# Side-chain replacements in a nanobody against a DUF4920 protein

The surface this nanobody covers is mostly helical: a run of small polar and hydrophobic side chains, flanked by a loop and by a second helical stretch that carries charged residues. It belongs to a DUF4920 domain-containing protein from Gemmatimonadota, and the sequence here may be just one domain.

Target: MRSALIASMPSLLVAMSCATVGGLRTEPLDRGVARRYSAPFDSVMTVVPAAVVSAGLDLKESQCYGDSLCVVIGTEGMTVGPSGNMGSMARVVVEATGDATIIRVLSRRRMANQVAAKEDYSLEILSQIEARLGLPHL

Starting nanobody: EVQLVESGGGLVQAGGSLRLSCAASGSISSVFFAGWYRQAPGKQRVVVASIVGDTFRVYSNSVKGRFTISRDNAKNTVYLQMNSLKPEDTAVYYCWLEFGRSNNYWGQGTQVTVSS

Structure prediction before any mutation:
């Protein structure tokens, strides 16, 4: 039972390891690099789309659920880099938590074979958000 | 070192309009991100409007549809057009301009007071 499940799932997923916007949208929302800020949800949402664009991504979607949860997805454009990089995407989840806001950034490559590129869109996006909120990071 | 000077604040009746200016002492053509922030008495400073590059604008829900951020590179100035002002818009307004990594500046602030 274990061997059959492991062999059939990992090999197929690795062979088809292109991530998609749809796949990124449906990943559990608790994934990614998380930071908590003592800033209002509305103020955080004013800088999040700008941080995604500033990191070099095109905004693909932004969906909010009430006043307490938003999900923003950005993707690299076709003209990024000499290779016409098709691969990187980021999902930013913004969640109100009492008097604070939690941000979770999940970065995925559409092309799994680009391991050498170490630029972490998660940390770049979070760094831009922190600077623009004017808050020290912890 | 770049200096930023905000102007255009003042006292205005509810429903009125003001235009804030953030004039830089040097070229703003390299500015990638600019923001307008406000701080009401006893509150933390919060961002209400931002512009990335020349045209990508984001607004807080509290000002969306009423405020417009813009920039004029020829005049080295970033603007905030504030329409349909409400008493809750009363605050000190600050501009923030990013000239590059570790080369970013706040203005000194301009008071906006909206009377009912």
């Amino acid at each position: 039972m274990r061997s059959a499940l492991i062999a059939s799932m990992p090999s197929l997923l690795v062979a088809m390891s292109c991530a998609t916007v749809g796949g990124l949208r449906t990943e559990p929302l608790d994934r990614g690099v998380a930071r908590r800020y003592s800033a209002p949800f509305d103020s955080v949402m004013t800088v999040v789309p700008a941080a995604v664009v500033s990191a070099g991504l095109d905004l693909k979607e932004s969906q909010c659920y009430g006043d307490s949860l938003c999900v923003v997805i950005g993707t690299e454009g076709m003209t990024v880099g000499p290779s016409g990089n098709m691969g990187s995407m980021a999902r930013v989840v913004v969640e109100a938590t009492g008097d604070a806001t939690i941000i979770r950034v999940l970065s995925r490559r559409r092309m799994a074979n680009q391991v050498a590129a170490k630029e972490d869109y998660s940390l770049e996006i979070l760094s831009q958000i922190e600077a623009r909120l004017g808050l020290p990071h912890l | 070192e770049v200096q930023l000077v905000e102007s255009g604040g003042g006292l205005v009746q509810a429903g009125g309009s003001l235009r804030l200016s953030c004039a830089a002492s040097g070229s703003i053509s390299s500015v990638f991100f600019a923001g307008w922030y406000r701080q009401a008495p006893g509150k933390q400073r919060v961002v209400v409007a931002s512009i990335v590059g020349d045209t990508f604008r984001v607004y807080s829900n509290s000002v969306k549809g009423r405020f417009t951020i813009s920039r004029d590179n020829a005049k080295n100035t970033v603007y905030l057009q504030m329409n349909s002002l409400k008493p809750e818009d009363t605050a000190v307004y600050y501009c923030w301009l990013e000239f590059g990594r570790s080369n970013n500046y706040w203005g000194q602030g301009t008071q906006v007071t909206v009377s009912s």

Numbering is sequential along each chain, not an antibody scheme. All structures and binding effects here are computed, and would need confirming by experiment.

At the outset, the binder's CDR2 lies along the target helix from Thr46 to Val53, and CDR1 reaches target Ala50, Ser54 and Arg132. Framework residues cover the target from Ser38 to Val47, while CDR3 contributes a salt bridge to target Arg132. Each design is built on the current lead and compared with it, beginning with the starting nanobody.

## Design 1: F56I

With F56I, the binder is predicted to hold the target less firmly. In CDR2, Phe56 rests on a hydrophobic patch made of target Pro49, Val53 and Leu59, whereas Ile56 only grazes Val53. Isoleucine is also hydrophobic, but it branches close to the backbone, which probably leaves it the wrong shape to cover the patch. Phe56 stays.

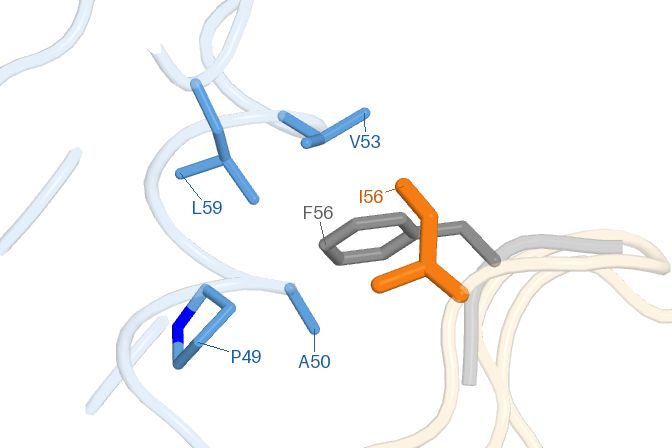
F56I beside target Pro49, Val53 and Leu59, with the old side chain gray, the new one orange and target residues blue. These views use one predicted model apiece and draw its polar contacts as dashes; the description keeps to bonds found in a majority of the models.

## Design 2: V58N

The predicted affinity of the V58N variant comes out about even with the current lead. Val58, also in CDR2, sits against target Thr46 and Pro49, and Asn58 retains only the Pro49 contact. This position apparently tolerates a modest polar side chain, but nothing is gained and valine remains.

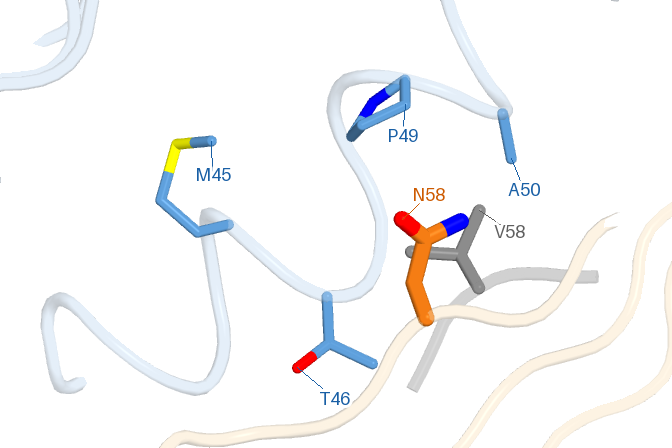
V58N near target Thr46 and Pro49.

## Design 3: F56Y

The model says F56Y greatly weakens the interface. The Phe56 ring covers target Pro49, Val53 and Leu59, but with tyrosine the binder has no reliable placement, so there are no new contacts to inspect. The added hydroxyl may be hard to accommodate against nonpolar side chains that offer it no hydrogen bond. The replacement is dropped.

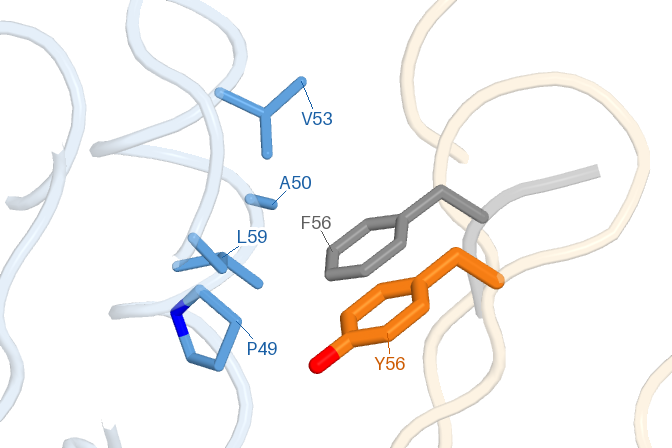
F56Y with target Pro49, Val53 and Leu59.

## Design 4: F33L+S50T

With F33L+S50T, the modelled binder holds the target far less firmly. Phe33 in CDR1 lies against target Ala50 and Arg132, while binder Ser50 in CDR2 just brushes target Thr46 and Ala50. The variant's position on the target is uncertain. Leucine gives up a flat ring suited to lying along arginine, and threonine adds a methyl group close to the helix. Either could be responsible, and neither is kept.

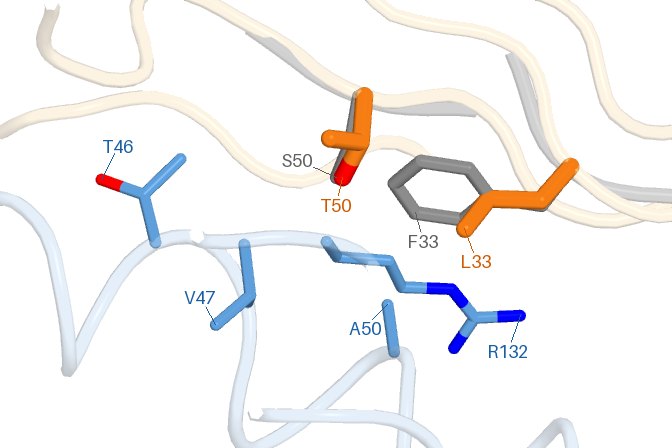
F33L+S50T laid onto the earlier design's pose, with target Thr46, Ala50 and Arg132.

## Design 5: F33L+Y59R

Set against the current lead, F33L+Y59R comes out far behind in predicted affinity. The ring between target Ala50 and Arg132 is removed again, and binder Tyr59, a CDR2 residue in light contact with target Thr46, becomes positively charged. No dependable complex emerges. Appearing in both this pair and the previous one makes F33L a suspect, though it is not tested alone. The lead is unchanged.

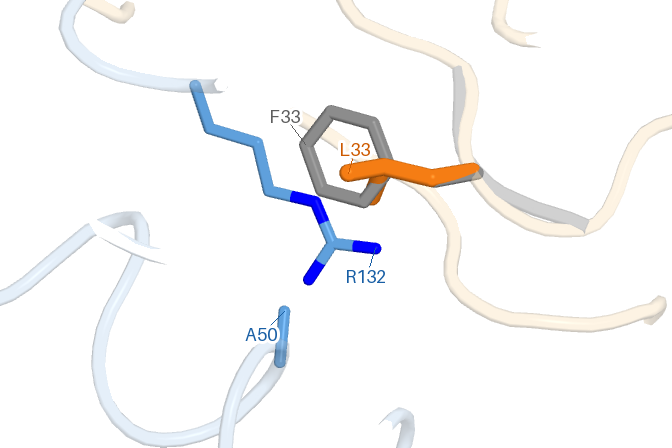
F33L laid onto the earlier design's pose, next to target Ala50 and Arg132.

## Design 6: V58P

According to the model, V58P severely weakens the interface. Valine's contacts with target Thr46 and Pro49 give way to an unresolved binding arrangement. Since asparagine is tolerated here, losing valine is unlikely to be the whole explanation. Proline restricts the backbone and removes its amide hydrogen, which could distort this part of CDR2. Val58 is retained.

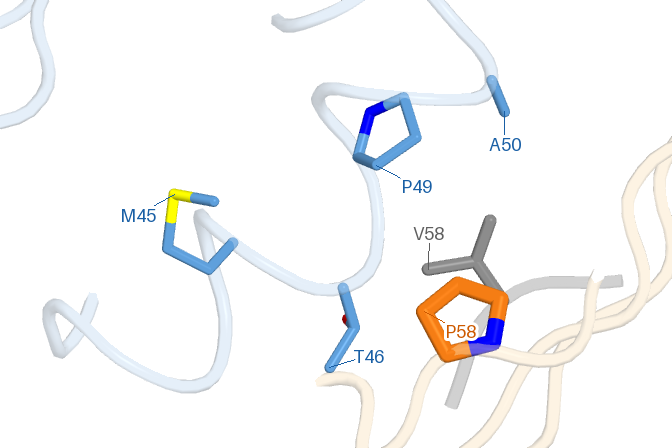
V58P alongside target Thr46 and Pro49.

## Design 7: V52G

With V52G, the binder is expected to grip the target much less firmly. Val52 in CDR2 presses on target Ala50, and the glycine variant cannot be placed with any certainty. An alanine offers only a methyl group, so the binder has to supply the bulk for a close fit. Glycine probably leaves a gap and may also loosen the loop, so Val52 stays.

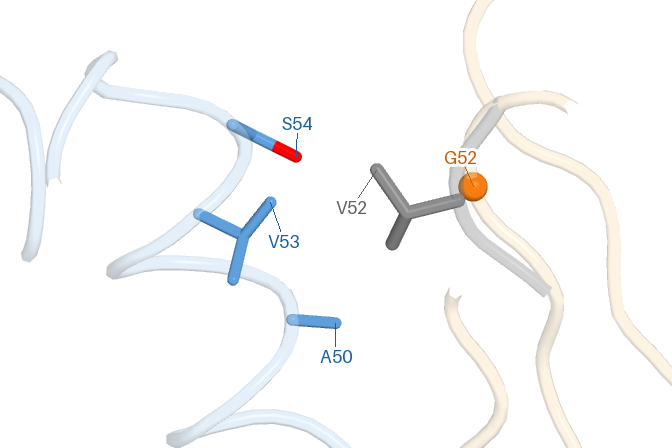
V52G laid onto the earlier design's pose, near target Ala50, Val53 and Ser54.

## Design 8: S50T+R101P

In computed affinity, S50T+R101P trails the current lead by a wide margin. Binder Ser50 has only light contact with target Thr46 and Ala50, as does CDR3's Arg101 with target Glu124, yet replacing both leaves the binding mode undefined. Threonine could crowd the helix, while proline removes a positive charge near a glutamate and constrains CDR3. These effects cannot be separated, and both replacements are discarded.

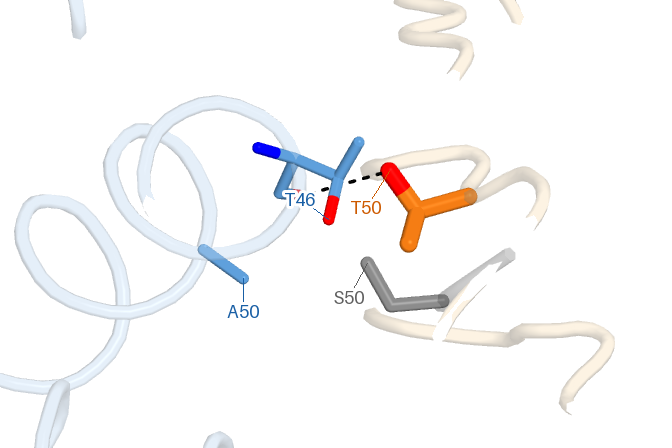
S50T facing target Thr46 and Ala50.

## Design 9: F56L+Y59W

The model has F56L+Y59W weakening the interface sharply. Phe56 covers target Pro49, Val53 and Leu59, and binder Tyr59 skims target Thr46, but the variant yields no trustworthy geometry. One side chain shrinks and the other grows, and this design alone cannot show which matters. The pair is not carried forward.

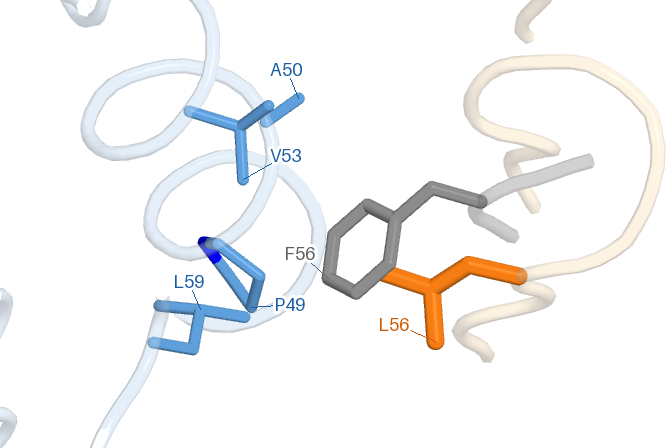
F56L by target Pro49, Val53 and Leu59.

## Design 10: F32Y+F33E

With F32Y+F33E, the binder's predicted hold on the target is far weaker. These CDR1 neighbors normally meet target Ser54 (Phe32) and target Ala50 and Arg132 (Phe33). Glutamate might seem a natural partner for the arginine, but no credible complex forms in the prediction. Binder Glu98 already pairs with that charge, and losing the Phe33 ring may cost useful packing. Tyr32 could also contribute, and both phenylalanines stay.

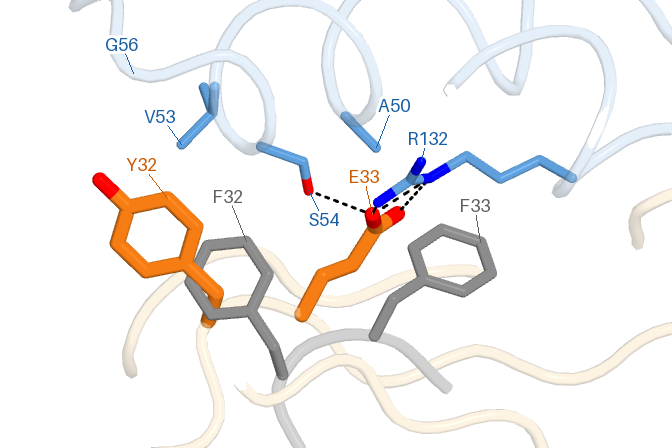
F32Y+F33E with target Ala50, Ser54 and Arg132.

## Design 11: S50Y

The S50Y variant falls far behind the current lead in predicted affinity. Binder Ser50 sits just within reach of target Thr46 and Ala50, and with tyrosine there the model cannot settle on an orientation. Light contact need not mean spare room, and the ring probably collides with the helix. Crowding would also fit the two designs containing S50T. Serine is kept.

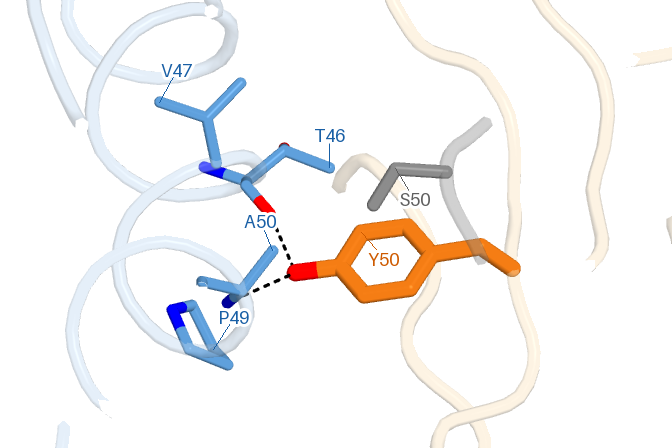
S50Y against target Thr46, Pro49 and Ala50.

## Design 12: F32H

The model says F32H strengthens the interface. Phe32 simply leans on target Ser54, whereas His32 keeps that packing and adds a hydrogen bond to the same residue. Binder Val52 also picks up contact with target Val53. A compact ring with hydrogen-bonding nitrogens plausibly suits a serine better than a purely hydrocarbon one does. This design becomes the current lead.

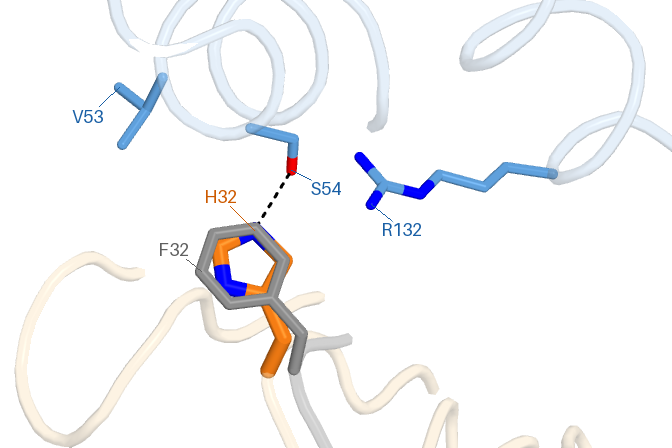
F32H next to target Val53 and Ser54.

## Design 13: V31I+F56L

With V31I+F56L, the binder is predicted to hold the target more firmly than the F32H lead. Position 31 in CDR1 makes no lasting target contact as either valine or isoleucine, and Leu56 covers target Pro49, Val53 and Leu59 just as phenylalanine does. Elsewhere, binder Arg101 gains a salt bridge to target Glu124, and binder Val46 loses contact with target Ser43.

The salt bridge may help, but the local contacts do not explain the gain, and neither replacement can take the credit alone. Leucine evidently can fit the patch, which casts suspicion on Y59W in design 9, although that design also lacks His32 and Ile31. Both replacements join F32H in the current lead.

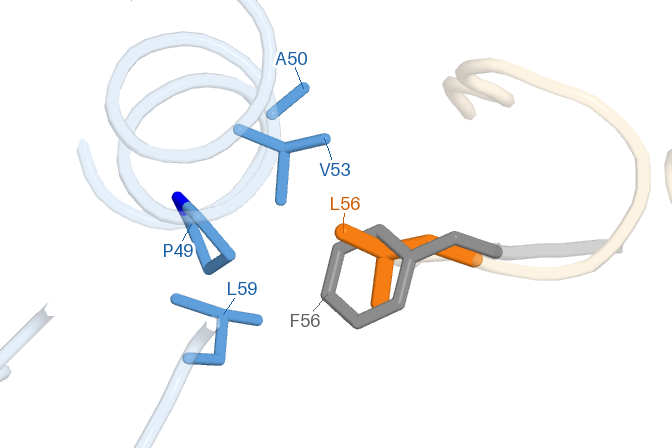
F56L over target Pro49, Val53 and Leu59.

## Design 14: G100S

The computed affinity of the G100S variant is roughly level with the current lead. Neither glycine nor serine at this CDR3 position keeps up any contact with the target, so the added hydroxyl appears to have no partner there. Gly100 remains.

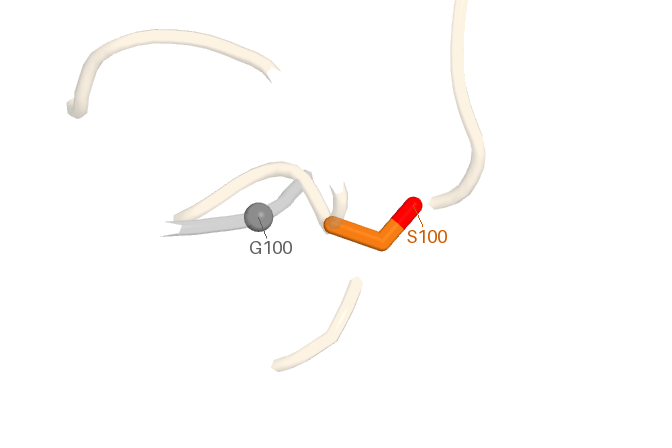
G100S, with no target residue close enough to be drawn.

## Design 15: L56H

In the model, L56H weakens the interface. Leu56 spans target Pro49, Val53 and Leu59, while His56 retains only Val53. The polar ring that suits target Ser54 seems a poor match for this hydrophobic patch, so leucine stays.

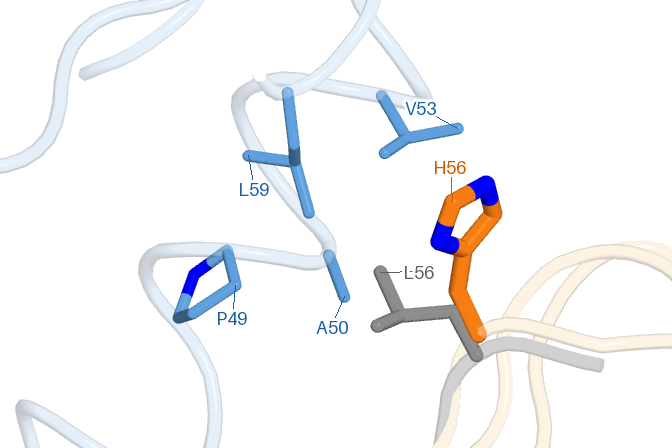
L56H near target Pro49, Val53 and Leu59.

## The resulting nanobody

The best design overall is V31I+F32H+F56L. It is predicted to bind far better than the starting nanobody, and its interface is modelled with confidence.

Final nanobody: EVQLVESGGGLVQAGGSLRLSCAASGSISSIHFAGWYRQAPGKQRVVVASIVGDTLRVYSNSVKGRFTISRDNAKNTVYLQMNSLKPEDTAVYYCWLEFGRSNNYWGQGTQVTVSS

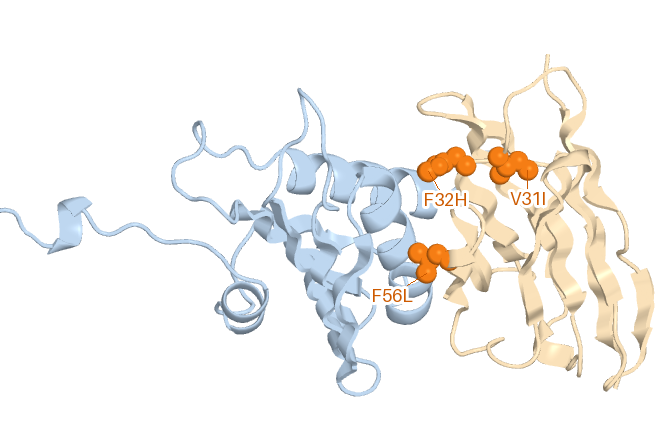
The whole final complex, with the target pale blue, the binder pale orange and side chains that differ from the start as orange spheres.

## What this target wants from a binder

The predictions favor hydrophobic cover along the middle of the target helix. Binder position 56 does best with leucine or phenylalanine across target Pro49, Val53 and Leu59, and binder Val52 supplies bulk against target Ala50 and Val53. At target Ser54 they favor histidine in binder position 32, which both packs and hydrogen bonds. Binder Ser50 looks best left small, and in the final model it hydrogen bonds to the backbone of target Thr46.

On the charged side, the favored design surrounds target Arg132 with the rings of Phe33 and Tyr37 and a salt bridge from Glu98, while binder Arg101 pairs with target Glu124. The framework, untested here, completes the interface: binder Val46 and Val47 provide packing, and Gln44, Ser60 and Asn61 hydrogen bond to target Ser38, Thr46 and Asp42, respectively.

The predictions argue against isoleucine, tyrosine or histidine at binder position 56, glycine at 52, tyrosine at 50 and proline at 58. Replacing binder Phe33, Tyr59 or Arg101 also looks risky, though that evidence comes only from paired replacements. Asparagine at 58 and serine at 100 appear tolerated, with no predicted benefit.